Mutating a minibinder against a Clostridium SMI1/KNR4 family protein

The binder covered a surface of the target, an SMI1/KNR4 family protein from Clostridium, made of one helix, short stretches of strand and the neighbouring loops. The helix mixed nonpolar side chains with charged ones, and the loops added two phenylalanines, acidic residues and a serine-rich segment.

Target sequence: MYIDKLENIIKSNNELSDKYPKEKWDEIELTLGINLPTDYKQFINKYGVGNINDFLWVLNPFTLNSNLNLIEKGAEIREVYIISKNEFPEDFTHDMFPNNGGLLPCAITDNGDEIYWLTSKINDEWHIVVYESRSSECYEYNMGLAEFLYKILTKEVECLAFPDDFPGDKCEFIK

Starting minibinder, 81 residues: SMIDEVVDFAGKFLSIVAGPDGEPSDFGFLTLERLLERFADKMAREPEEREVAEELREAIREARTGSELRAALDRLQARFS

In silico complex, binder last:
């Protein structure tokens, strides 16, 4: 549902719809040891590799760019989180996947903000958690990724971690 | 000392986020700066660490690369450890 709403505000080039067949997704999910949310897989299949408004980068498991790859960049973010929590446990209060109820990275921003799923047993019910780069603040949203992106872009929801000029007046996916 | 802890932490962090050229990604560098500012805040709470905390904040502001930041931290360690 929200992926359809998102399509209405972010132009996509449908020349590449269904880029990644189920077999490719099955390989990714086997490697991660968990099933990914349906809305995320739909987003990646529709938009591919890129960013929103020159700022927010949804990580993609199929890119060769290790700085944007869900698995490779996700592993870096995870290791950094663990080191940060060991040093500053009062500021980094979550567990990391594969721990039960742990965070799994799904996006980053140009400011170094981290966007995570808060994982649970039902993959389509995962929440969004945003860690702000320049503070000890994090923000939780009881919604999936497509809903979060749509509501941020339409300004129905505000994320205080993001700068005042994001999203601005544009809704663009930039490859 | 606290500066020794900072240098050890930064070295470990950089070993995780460094790319093929030995430099961190933009994400890694920004994250390291964020965490070093937290060290400076922690150090500034101790009167005996206040000078080195301010020097640490200056190093963070001035460094533009992981190599420059590591060199600045090594100099602080030599001065204050």
């Amino acid at each position: 549902m929200y992926i359809d709403k998102l399509e209405n505000i972010i132009k996509s080039n449908n020349e590449l719809s269904d880029k990644y067949p189920k077999e490719k997704w099955d390989e990714i999910e086997l490697t991660l040891g968990i099933n990914l949310p349906t809305d995320y897989k739909q987003f990646i299949n529709k938009y591919g590799v890129g960013n929103i408004n020159d700022f927010l980068w949804v990580l993609n498991p199929f890119t060769l760019n290790s700085n944007l790859n869900l698995i490779e960049k996700g592993a870096e973010i995870r290791e950094v989180y663990i080191i940060s929590k060991n040093e500053f446990p009062e500021d980094f209060t979550h567990d990391m996947f594969p721990n039960n109820g742990g965070l799994l990275p799904c996006a980053i921003t140009d400011n170094g903000d981290e966007i995570y799923w808060l994982t649970s047993k039902i993959n389509d019910e995962w929440h969004i958690v945003v860690y702000e780069s320049r503070s000890s603040e994090c923000y939780e949203y009881n919604m999936g990724l497509a809903e979060f992106l749509y509501k941020i872009l339409t300004k129905e929801v505000e994320c205080l971690a993001f700068p005042d000029d994001f999203p601005g007046d544009k809704c663009e996916f930039i490859k | 000392s606290m500066i020794d802890e900072v240098v050890d932490f930064a070295g470990k962090f950089l070993s995780i986020v460094a790319g093929p050229d030995g430099e961190p990604s933009d994400f890694g560098f920004l994250t390291l700066e964020r965490l070093l500012e937290r060290f400076a805040d922690k150090m500034a709470r101790e009167p005996e660490e206040r000078e080195v905390a301010e020097e640490l904040r200056e190093a963070i502001r001035e460094a533009r690369t992981g190599s420059e930041l590591r060199a600045a931290l090594d100099r602080l360690q030599a001065r204050f450890s």

All structures and outcomes here came from prediction, and none from measurement.

In the starting model, F9, F13 and I16 of the binder's first helix lay along target E79, V80, I83 and E87. In its second helix, F27 rested against target K73, I77 and E114, while L35, R38 and F39 gathered around target F88. Binder R34 and R38 formed salt bridges with target E114 and D91, respectively.

Trial 1. After F27A and L32F, predicted binding of the target improved greatly. Both mutations lay in the binder's second helix. F27 had packed against target K73, I77 and E114, whereas alanine only grazed target T109 through G112. Position 32 made no stable contact as either leucine or phenylalanine. Elsewhere, binder I16 gained target E76 and V80, and binder L35 lost target S84 and F88. These contacts did not readily explain the gain. F32 may have altered the binder's own packing, but this trial could not separate the two mutations. Both were carried forward.

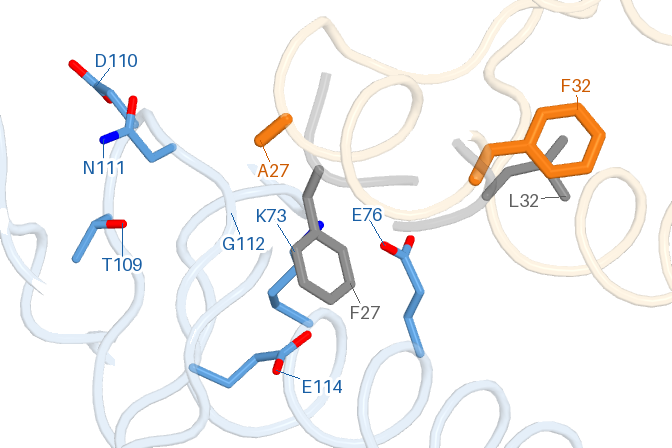
F27A and L32F with target K73, E76, T109 through G112 and E114, showing old side chains in gray, new ones in orange and target residues in blue. Here and below, any dashes link polar atoms that lie close in one sampled model; a bond that most other predictions lack is treated as absent in the text.

Trial 2. K12V was, in predicted binding, a large regression from the best design so far and was dropped. Lysine and valine both touched target I83 from this position in the first helix, and binder F13 also reached I83 in the variant, so the contacts left the loss unexplained. Valine branches close to the backbone and suits a helix less well than lysine, which may have mattered.

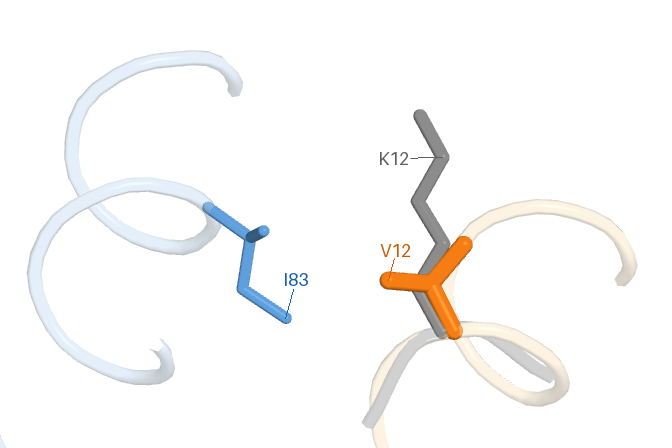
K12V beside target I83.

Trial 3. Consider R38I. Relative to the best design so far, the modelled affinity was sharply lowered. From the second helix, arginine had lain against target F88, F92 and S136, formed a salt bridge with D91 and hydrogen-bonded to the backbone of S135. Isoleucine still touched both aromatic rings but could make neither polar bond. The binder shifted, and its I16 lost target E76 and V80. Nonpolar bulk alone was apparently a poor substitute for a long side chain with a charged tip, and R38 stayed.

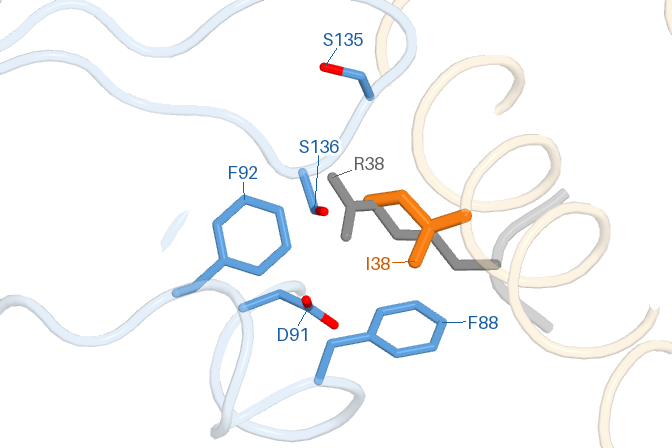
R38I among target F88, D91, F92, S135 and S136.

Trial 4. The variant with R38Y and K42L was predicted to associate far less readily than the best design so far. Binder R38 had bonded to target D91 and S135, while K42, a turn further along the second helix, had only brushed target E87 and F88. The variant could not be placed reliably on the target, so its contacts were unknown. Tyrosine cannot replace arginine's salt bridge, a plausible cause, although the leucine may also have contributed. Neither mutation was kept.

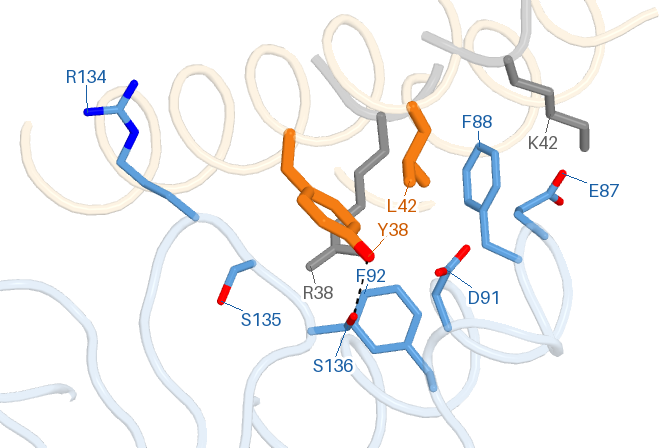
R38Y and K42L, with target E87, F88, D91, F92 and R134 through S136.

Trial 5. With E5R, predicted binding went up. The glutamate in the binder's first helix had sat close to target E87, putting two negative charges together. Arginine formed a salt bridge with that same residue, so the gain probably came from turning a repulsion into an attraction. Like charges facing each other are worth looking for in any interface. R5 joined A27 and F32 in the best design so far.

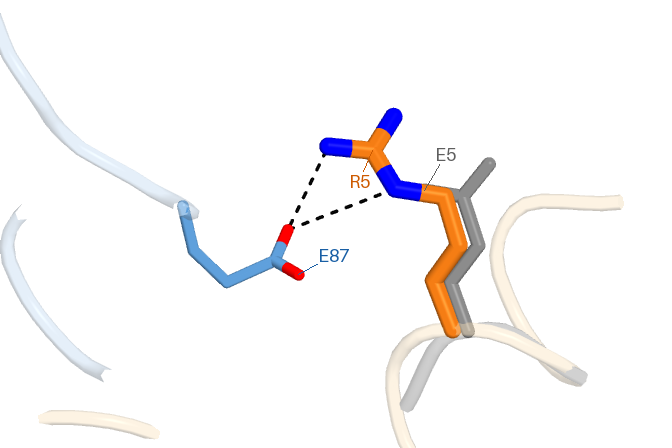
E5R beside target E87.

Trial 6. Relative to the best design so far, F13I with R38T greatly weakened the computed association. In the first helix, isoleucine kept the phenylalanine's contact with target V80 and added I83. In the second, the short threonine retained only target F88, giving up F92, S136 and the bonds to D91 and S135. Binder K42 also lost its hydrogen bond to the backbone of target E87. The result of R38I made position 38 a likely contributor, but the share of each mutation was unknown. Both were discarded.

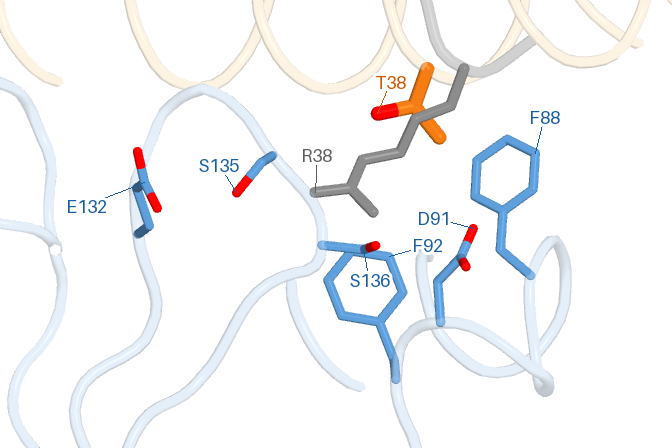
R38T with target F88, D91, F92, E132, S135 and S136.

Trial 7. After R34M, predicted binding deteriorated severely. In the best design so far, this second-helix arginine rested against target R134, without the salt bridge seen in the starting model. Methionine kept that contact and added target G112 and S133. However, binder R38 lost its salt bridge to target D91, binder L35 and I16 lost target F92 and E76, respectively, and binder D8 came near the like charge of target E87. The cost seemed to arise at these other positions, a reason to inspect the whole interface after any mutation. R34 was retained.

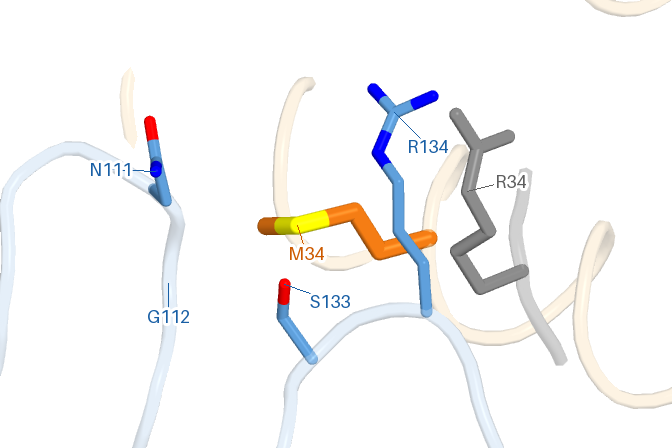
R34M near target N111, G112, S133 and R134.

Trial 8. I16H marked a steep fall in predicted binding from the best design so far and was rejected. From the first helix, isoleucine had nestled against target E76, E79, V80 and I83. The histidine variant had no dependable placement, so no new contacts could be read. A more polar, flat ring was presumably a poor match for a patch formed by valine, isoleucine and the carbon stems of two glutamates.

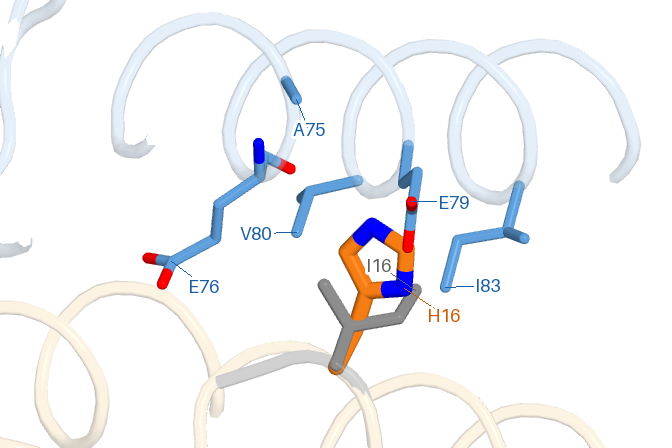
The I16H variant laid onto the earlier design's pose, with target A75, E76, E79, V80 and I83.

Trial 9. Consider R34F. The expected affinity was about level with that of the best design so far. Phenylalanine kept the contact with target R134 and added S135. Binder F13, L30 and L35 gained target I83, R134 and F88, respectively, while binder R38 lost target F92, S136 and its hydrogen bond to S135. The gains and losses may have cancelled. A positive charge was evidently dispensable at position 34, and the contrast with methionine may have reflected the salt bridge to target D91, which was among the losses only in that earlier trial. The mutation was not adopted.

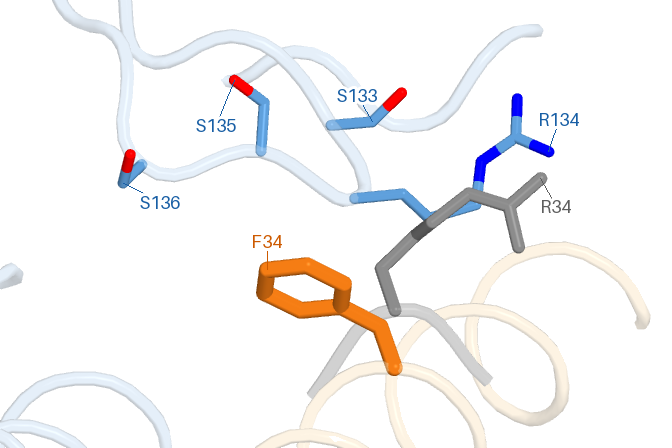
R34F beside target S133, R134, S135 and S136.

Trial 10. The variant carrying A27R and F39H was modelled as associating much less readily than the best design so far. In the second helix, A27 had skimmed target T109 through G112, and F39 had leaned on target E87 and F88. No trustworthy bound arrangement emerged for the variant. Arginine may have been unwelcome near target K73, or histidine may have been a poorer partner for F88, but the paired change could not settle this. Neither was carried forward.

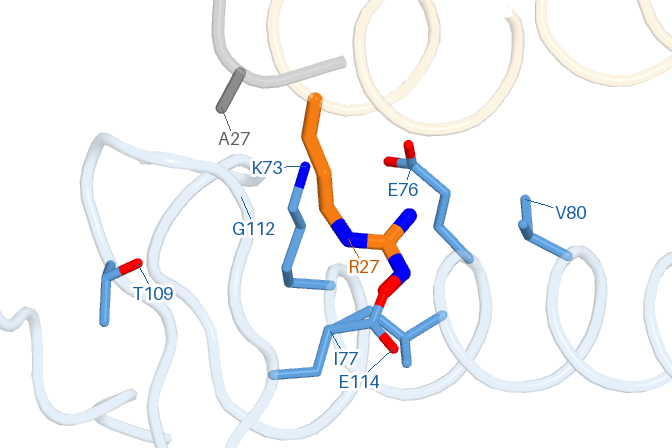
A27R with target K73, E76, I77, V80, T109, G112 and E114.

Trial 11. With I16K, predicted binding went far down. Of the isoleucine's partners, target E76, E79, V80 and I83, lysine kept only V80. It reached instead to target I77, formed a salt bridge with E114 and made a backbone hydrogen bond with K73. The binder moved, its K12 trading target I83 for a salt bridge with E79 and its R38 losing target F92. The new polar bonds apparently did not repay the disturbed packing. Together with I16H, this suggested a preference for a nonpolar side chain, and I16 stayed.

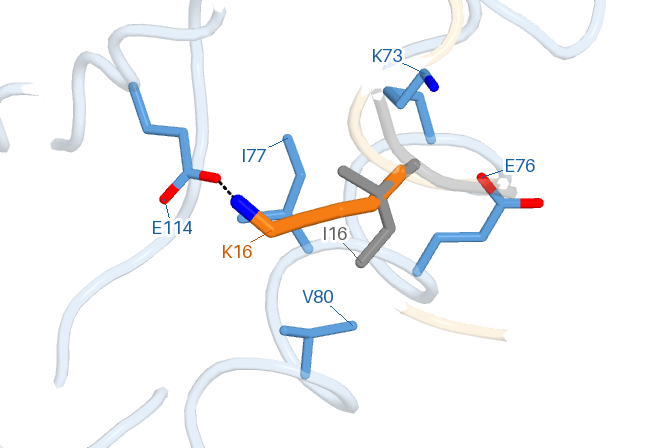
I16K, with the old binder laid onto the new pose, near target K73, E76, I77, V80 and E114.

Trial 12. Relative to the best design so far, R34E with F39V severely weakened the predicted association. Binder R34 had touched target R134, and binder F39 had covered target E87 and F88. The variant's position was too uncertain to assign contacts. Glutamate might have been repelled by target E114, and valine offered less surface to F88, but either mutation or both could have been responsible. The pair was dropped.

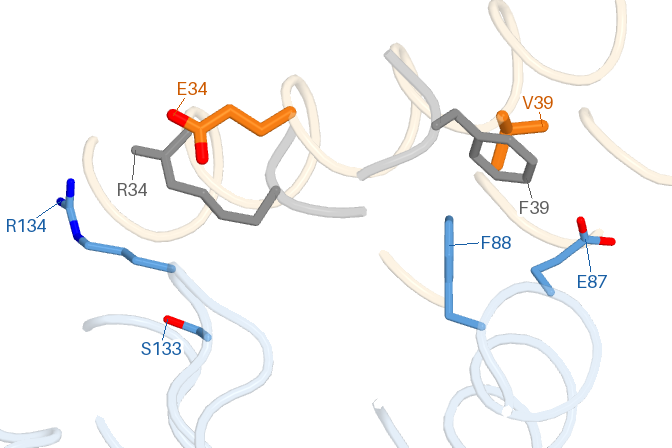
R34E and F39V, with target E87, F88, S133 and R134.

Trial 13. After F13M and L30M, computed binding deteriorated greatly. In the first helix, M13 kept target V80 and added I83, and in the second, M30 touched target N111 just as leucine had. Binder F9 gained target E87, while binder K12 lost target I83. Such modest changes did not account for the result. Flexible methionines may have packed less firmly than the residues they replaced, though neither was tested alone. Both were set aside.

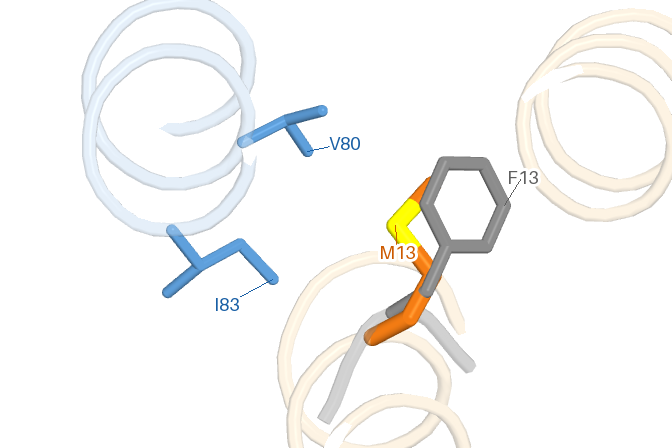
F13M beside target V80 and I83.

Trial 14. F39A was a large predicted regression from the best design so far. Phenylalanine had packed against target E87 and F88, whereas alanine reached only F88. Binder L35 gained a contact with F88, evidently without making up the difference. This single mutation suggested that the large ring at position 39 mattered in its own right, consistent with the paired trials that put histidine or valine there. F39 was kept.

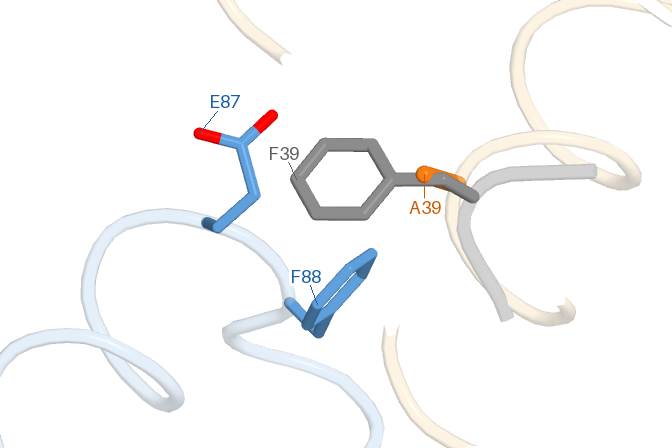
F39A beside target E87 and F88.

Trial 15. Consider A27F, which restored the starting residue. Relative to the best design so far, the predicted affinity was raised. Where alanine had scarcely reached the target, the ring packed against target K73, I77, I108 and G112, and binder S25 hydrogen-bonded to K73. Binder F9 and F13 gained target E87 and I83, while binder K12, I16 and R38 lost target I83, V80 and S136, respectively. Filling this partly nonpolar site probably outweighed those losses, and F27 was carried forward.

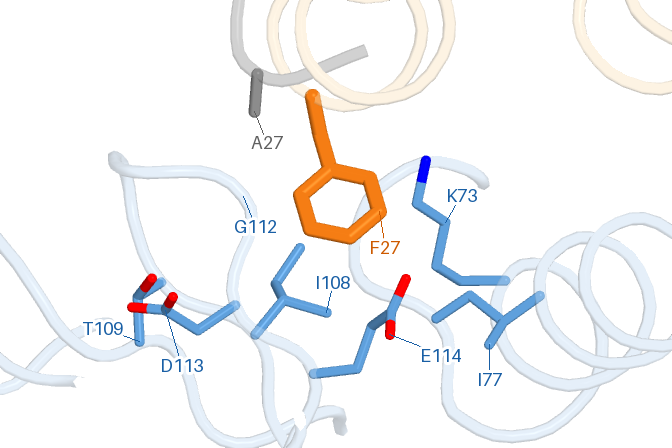
A27F among target K73, I77, I108, T109 and G112 through E114.

The best design overall came from trial 15: SMIDRVVDFAGKFLSIVAGPDGEPSDFGFLTFERLLERFADKMAREPEEREVAEELREAIREARTGSELRAALDRLQARFS

It differed from the start only by E5R and L32F and was predicted to bind far better. Since undoing F27A helped, the gain in trial 1 probably came from L32F, although that mutation was never tried alone and made no lasting contact with the target.

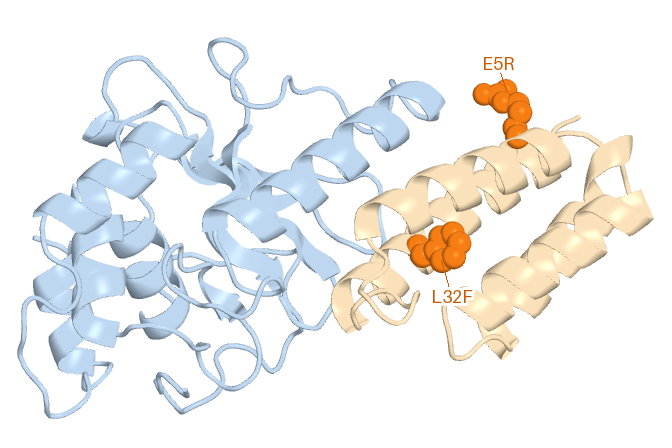
The whole final complex, with the target in pale blue, the binder in pale orange and the side chains changed by E5R and L32F as orange spheres.

On the binder's first helix, the predictions favored a positive side chain at position 5, opposite target E87, and a nonpolar one at 16, against the target helix near I83. F9 and F13 extended that face, though their separate contributions were not isolated. On the second helix, they favored phenylalanine at 27 against target I77 and I108, phenylalanine at 39 against target F88, and arginine at 38, which combined packing on target F88 and F92 with bonds to D91 and S135. Phenylalanine at 32 appeared to help indirectly, and position 34 accepted arginine or phenylalanine but not methionine. The predictions argued against an acidic residue at 5, valine at 12, histidine or lysine at 16, a small side chain at 27 or 39, and giving up the arginine at 38.